Side-chain changes in a nanobody against a RelE/ParE family toxin

The target is a type II toxin-antitoxin system RelE/ParE family toxin from the Bacteroidota/Chlorobiota group.

Target sequence: MEYYQEAWDFLMRVDEKTRAKIADNITKASCTLDPKLLKKLTGEVWEFRTLYNSKQYRMLAFWDKRDKEQTLVIATHGFVKKVGKVPQKEIDKTTNIMKEYFNNKK

Starting nanobody, numbered sequentially along the chain: DVQLVESGGGVVQPGGSLRLSCVASGYDIKLLRVGWYRQAPGKEREKVAHIDFLGITGYADSAKGRFTISRDESKNTVYLQMNSLRPEDTAAYYCRAYEGIGSPDYWGQGTLVTVSS

Backbone model:
């Protein structure tokens, strides 16, 4: 798992118990296809999902599968979801970061 | 500035074990993604293992089941325990650390591992 600075900053701002729950759920999502933990939003954008203390934490990500020996999961940023859908601005942010990532990384 | 110093390399027979250490100074290692990389003569540098700031680990296929990455925050140190060593594990091993994509990378000077009968 690799993190953009904004994702790192988000995870540092949450308290330690919340961070531990998010980390646990990311680990579980790597072992199982559970839509409560990891869900595809659109195209290439995925969300890691954590419900903790009545808050819905989201971390958006995409995959880099170009190295056949190593698939990278790239976390772009995180937020607390308030409404039923992830706002389009968050999806667009990850999409733009992903385009820039693949344009720069060879 | 962050400085990384590797140690624990040496010469070992096939099937042997070594533990590499990467000691950080100038920054708290628990806030960093830390990876071990290796480069054998005439080959490109390759990732061996990593541990991120959440404690989530990952391994290259060549290392899975034989190598274990760990962190001791009280010593500001990341370890690579290498078991069942093979001649093809012979390389210079480097520690790399950073916060996230787009942050500055820090590299150690490397420690040499030779697996030879």
């Amino acid at each position: 798992m690799e993190y953009y600075q904004e994702a790192w900053d988000f995870l540092m701002r949450v308290d330690e118990k919340t961070r531990a729950k998010i980390a646990d759920n990311i680990t579980k999502a790597s072992c199982t296809l559970d839509p409560k933990l990891l869900k595809k939003l659109t195209g290439e954008v995925w969300e890691f999902r954590t419900l903790y203390n009545s808050k819905q934490y989201r971390m958006l990500a995409f995959w880099d599968k170009r190295d056949k020996e190593q698939t990278l999961v790239i976390a772009t940023h995180g937020f607390v979801k308030k409404v039923g859908k992830v706002p389009q601005k968050e999806i667009d942010k990850t999409t733009n970061i992903m385009k820039e990532y693949f344009n720069n990384k060879k | 500035d962050v400085q990384l110093v590797e140690s624990g390399g040496g010469v070992v027979q096939p099937g042997g074990s070594l533990r590499l250490s990467c000691v950080a100074s100038g920054y708290d290692i628990k806030l960093l993604r830390v990876g071990w990389y290796r480069q054998a003569p005439g080959k490109e540098r390759e990732k061996v293992a990593h541990i991120d700031f959440l404690g989530i680990t990952g391994y290259a296929d060549s290392a899975k089941g034989r190598f274990t990455i760990s962190r001791d925050e009280s010593k500001n140190t990341v370890y690579l325990q290498m078991n069942s060593l093979r001649p093809e594990d012979t390389a210079a091993y480097y520690c790399r650390a950073y916060e996230g994509i787009g942050s500055p990378d820090y590299w150690g000077q490397g420690t040499l591992v030779t697996v030879s009968s």

Every structure and binding outcome here comes from computation, not experiment.

The first variant is Y98R+I101R, both in the binder's CDR3. Y98 hydrogen-bonds to target E2, while I101 packs on target E2, Y3, Y4 and I74 and pairs backbones with Y3. Predicted affinity decreases relative to the reference, meaning the best design so far, here the starting one. No reliable pose emerges. Arginine may suit I101's largely nonpolar surroundings poorly, but either change could be responsible.

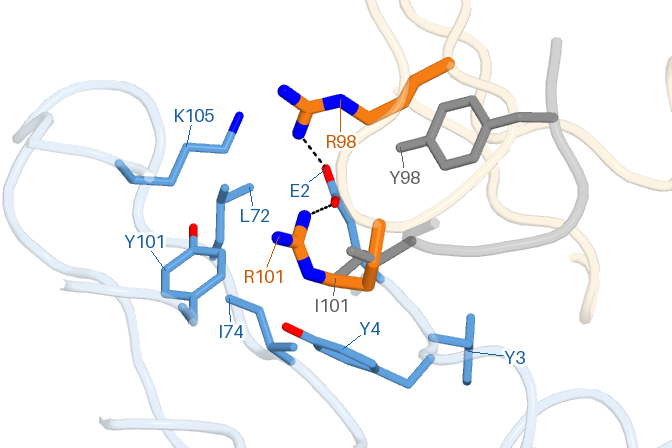
Y98R+I101R near target E2, Y3, Y4 and I74, with old side chains gray, new ones orange and target residues blue. The close-ups each come from a single predicted structure, whose polar contacts are dashed; the description keeps to bonds found in a majority of the models.

L54I alters a CDR2 leucine lying against target Y3, L11, R19 and A23. Versus the reference, it is predicted to bind worse, and its placement is uncertain. Both residues are equally large and greasy, so moving the branch toward the backbone probably spoils the fit.

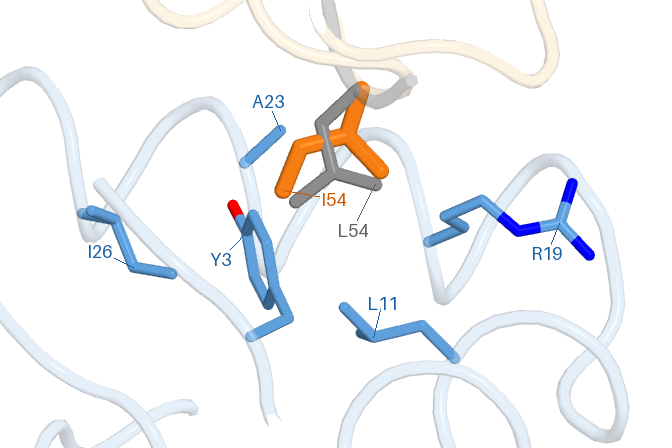
L54I with target Y3, L11, R19 and A23.

Y98W replaces the tyrosine that hydrogen-bonds to target E2. This variant is a weaker predicted binder than the reference, with no dependable pose. Tryptophan can donate a hydrogen bond, but perhaps not from where the hydroxyl does.

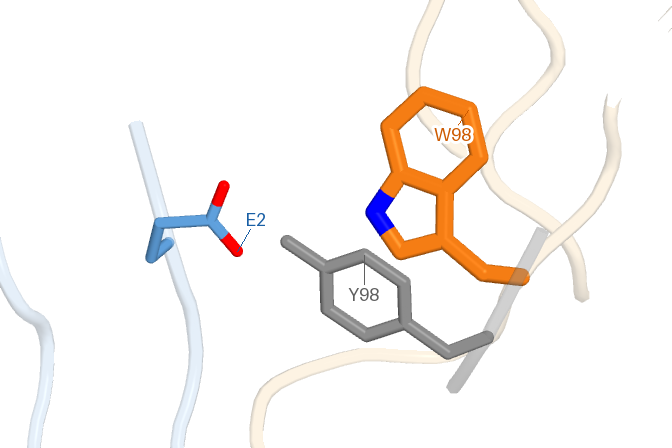
Y98W beside target E2.

F53I changes the CDR2 ring resting on target Y3, W8, L11 and M12. Computed affinity falls below the reference's. The complex is too uncertain to show why, though isoleucine's shape may not match this hydrophobic patch.

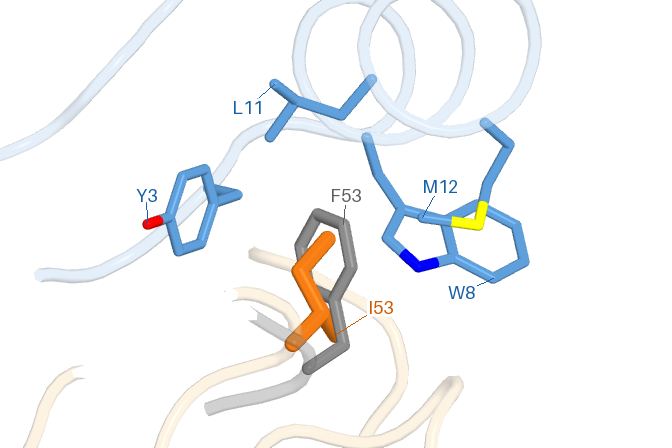
F53I with target Y3, W8, L11 and M12.

F53W puts a larger ring on that same patch. Versus the reference, it is expected to bind worse, again without a trustworthy pose. Crowding is a plausible cause.

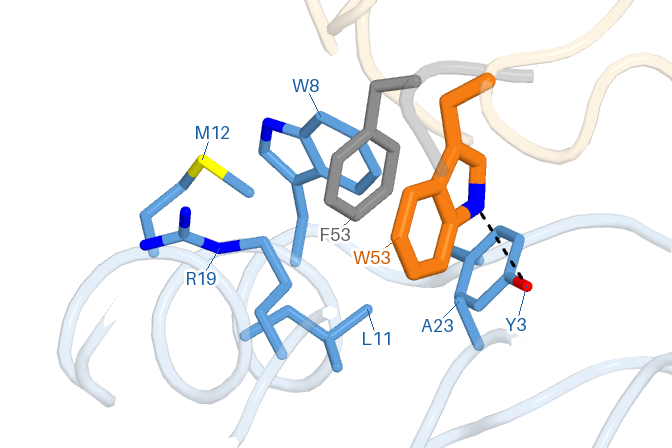
F53W with target Y3, W8, L11, M12 and R19.

S103H swaps a CDR3 serine that only grazes target Q5. The variant is a weaker binder than the reference in the prediction. No clear pose results, and so faint an original contact does not explain the loss.

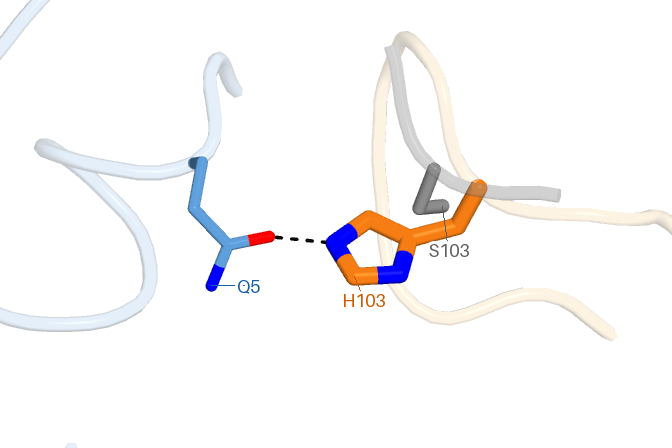
S103H near target Q5.

D52E+G100D changes both CDR2 and CDR3. D52 packs against and hydrogen-bonds to target Y3, which G100 just brushes. Predicted affinity drops far below the reference's, and the binding mode is unresolved. The longer glutamate may misplace the hydrogen bond, or the added charge may be unwelcome at binder position 100; the pair cannot separate these.

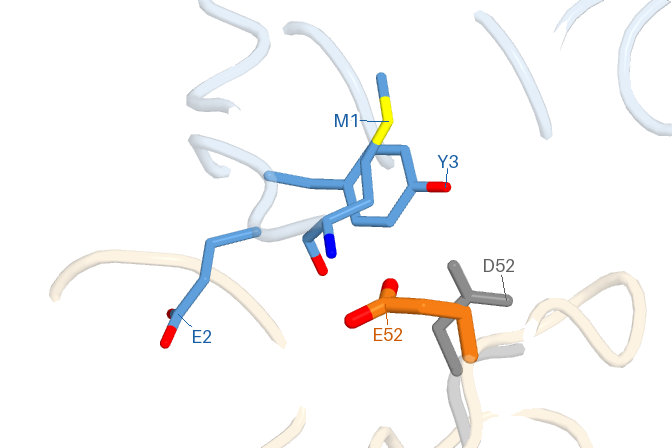
D52E, laid onto the earlier design's pose, with target M1, E2 and Y3.

L54Q makes the leucine facing target Y3, L11, R19 and A23 polar. Versus the reference, it is modelled to bind worse and cannot be placed reliably. An amide likely loses hydrophobic packing, and together with L54I this suggests that both shape and greasiness matter.

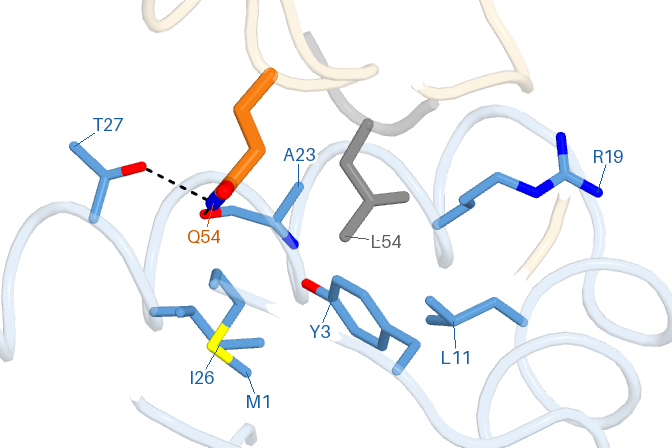
L54Q with target Y3, L11, R19 and A23.

Y98L puts an aliphatic side chain in place of the hydrogen-bond partner of target E2. It is a weaker computed binder than the reference, with an uncertain pose. Leucine's side chain cannot make that bond, which probably accounts for the loss.

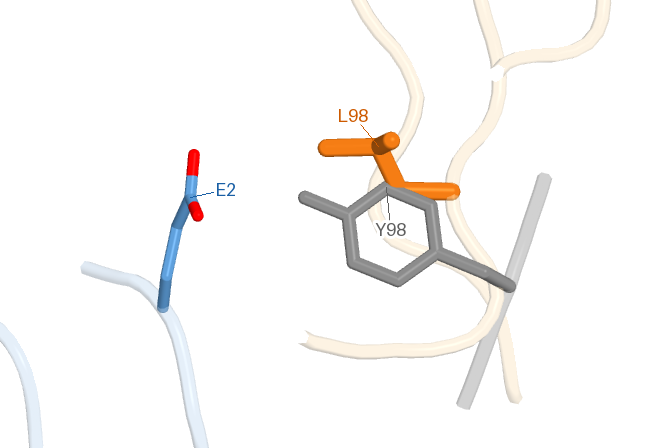
Y98L beside target E2.

D52S+I101F shortens the aspartate bonded to target Y3 and enlarges the isoleucine on target E2, Y3, Y4 and I74. Expected affinity is far lower than the reference's, and no convincing complex forms. Serine may not reach Y3, or the ring may disturb the backbone pairing, but neither change is tested alone.

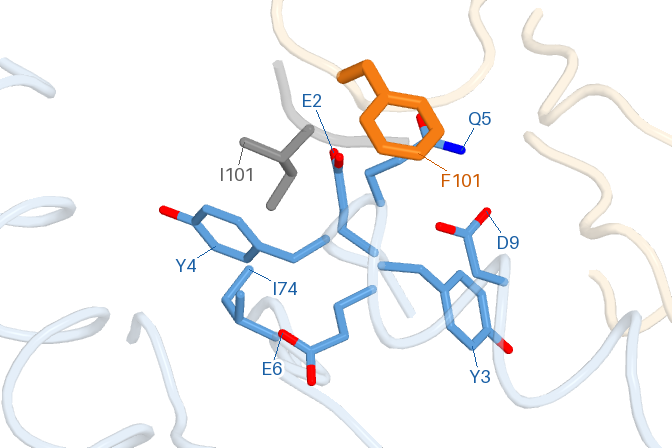
I101F, laid onto the earlier design's pose, with target E2, Y3, Y4 and I74.

I56F changes a CDR2 isoleucine that packs on target I26. Versus the reference, it is predicted to bind better, and it becomes the new reference. F56 keeps I26 and reaches target M1 and A23, so wider nonpolar coverage may explain the gain. Binder I101 also adds a backbone hydrogen bond to target Q5. Meanwhile, binder L54 loses target L11, and binder D61 comes against the like-charged target E69.

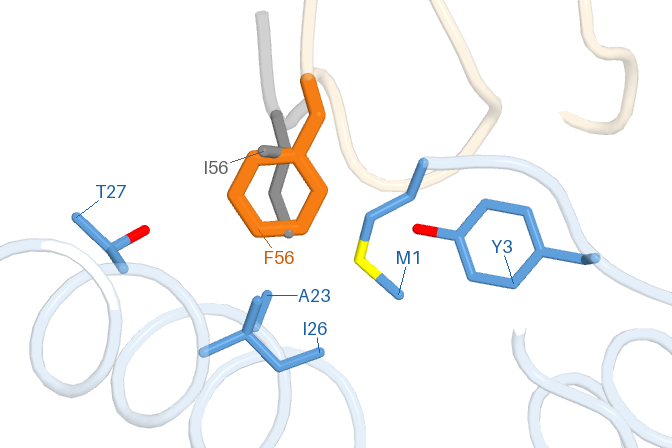
I56F with target M1, A23 and I26.

F56V shrinks the ring now covering target M1, A23 and I26. This variant is a far weaker predicted binder than the reference and has no credible pose. Valine, smaller even than the original isoleucine, may be too short to pack here.

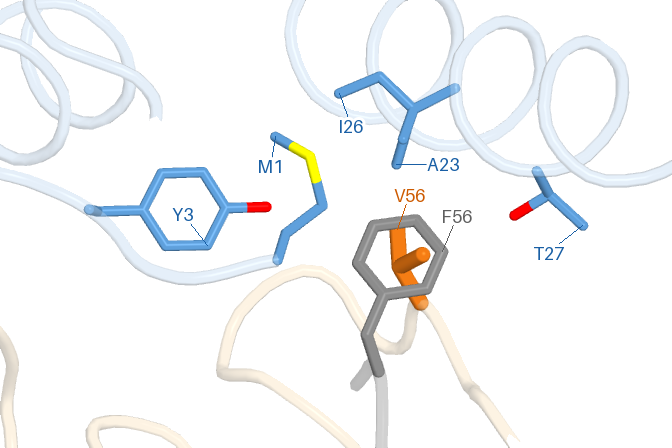
F56V with target M1, A23 and I26.

Y27T+Y98L changes a CDR1 tyrosine that skims target W8, along with the tyrosine bonded to target E2. Computed affinity decreases sharply relative to the reference, leaving the pose in doubt. Y98L was already unfavorable in the starting design, so losing that bond probably contributes; Y27T's share is unknown.

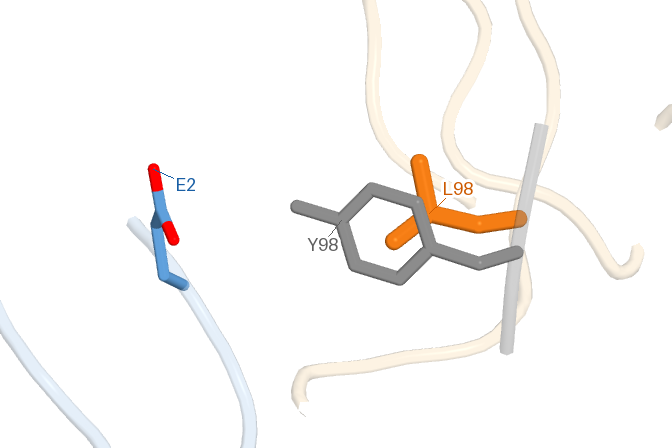
The Y98L change of this pair beside target E2.

F56Y adds a hydroxyl to the ring on target M1, A23 and I26. Versus the reference, it is expected to bind far worse. There is no firm pose to inspect, but the hydroxyl may crowd this nonpolar surface or be buried without a partner.

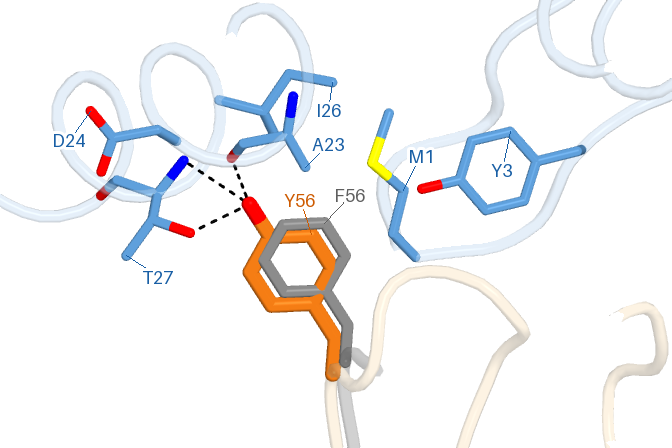
F56Y with target M1, A23, D24 and I26.

G100Y gives a side chain to the CDR3 glycine that lightly touches target Y3, Y4 and Q5. The variant is a stronger predicted binder than the reference and takes its place, carrying F56 along. Y100 packs on target Q5 and W8, plausibly filling space that glycine leaves empty. Binder K47 gains a hydrogen bond to target Q70, binder D52 gains one to target M1's backbone, and binder L54 recovers target L11. Binder E99 and I101 lose their hydrogen bonds to target Q5.

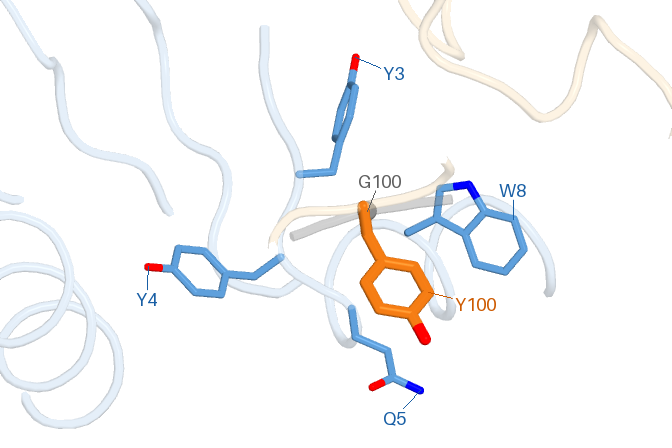
G100Y with target Y3, Y4, Q5 and W8.

Y100M trades the ring on target Q5 and W8 for a flexible chain. Modelled affinity falls far below the reference's. Yet M100 touches target Y3 and Y4 as well as Q5 and W8, and binder K30 gains a salt bridge to target E16. These contacts do not explain the drop, though a flat, rigid ring may sit better against W8.

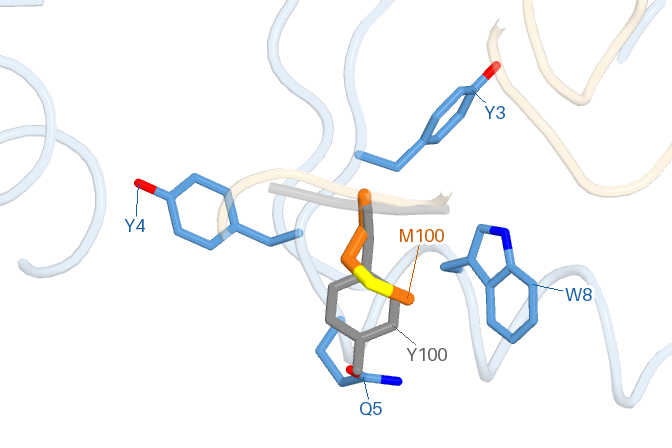
Y100M with target Y3, Y4, Q5 and W8.

F53V+F56I replaces both CDR2 phenylalanines. In the reference, F53 contacts target Y3, W8, L11, M12 and R19, and F56 contacts target M1, A23, I26 and T27. Versus the reference, the pair is predicted to bind better, and both changes are kept. V53 retains Y3, W8 and M12, while I56 holds only I26. Binder D61 stops packing on target E69 but stays close. Reduced contact does not explain the gain, and neither change can claim it alone. Since F53I and F56V were unfavorable, smaller is no general rule; these neighbors may need to fit in combination.

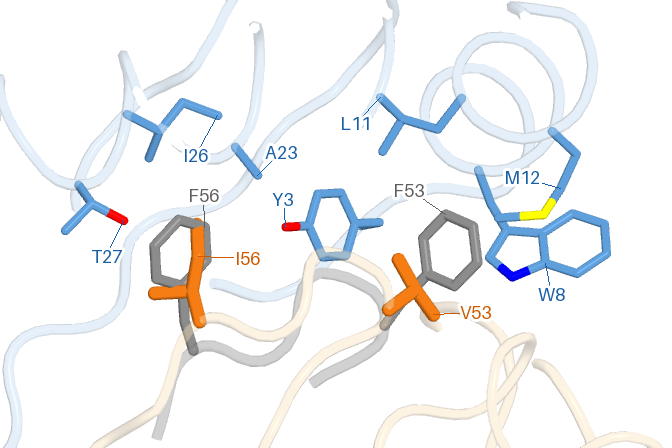
F53V+F56I with target Y3, W8, M12, A23 and I26.

That last variant is the best overall. With position 56 back to isoleucine, it differs from the start by F53V+G100Y. It is predicted to bind far better than the starting design, with moderate confidence in its interface.

Final sequence: DVQLVESGGGVVQPGGSLRLSCVASGYDIKLLRVGWYRQAPGKEREKVAHIDVLGITGYADSAKGRFTISRDESKNTVYLQMNSLRPEDTAAYYCRAYEYIGSPDYWGQGTLVTVSS

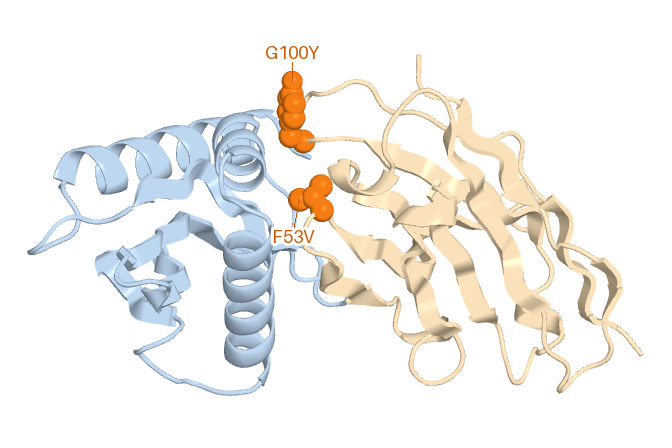
The final complex, with the target pale blue, the binder pale orange and side chains that differ from the start as orange spheres.

The predictions favor a binder that grips the target's N-terminal loop and covers the neighboring helical surface. At the loop, keep binder D52 hydrogen-bonded to target Y3 and M1's backbone, Y98 bonded to target E2, and I101 paired with target Y3's backbone. Binder R33 also holds target M1 and E2, and L31 holds target W8 and M12, though neither is varied.

On the helices, the predictions favor tyrosine at binder position 100 against target Q5 and W8, and leucine at 54 against target L11, R19 and A23. Binder positions 53 and 56 do best with nonpolar side chains chosen together: valine with isoleucine leads in the Y100 background, followed by a pair of phenylalanines.

In the backgrounds tried, the predictions argue against isoleucine or tryptophan at binder position 53, isoleucine or glutamine at 54, valine or tyrosine at 56, tryptophan or leucine at 98, methionine at 100 and histidine at 103. Changes at 52 and 101 fare poorly too, but appear only in pairs. Binder D61 and E73 remain near the like-charged target E69 and E16, respectively, and whether relieving that would help is untested.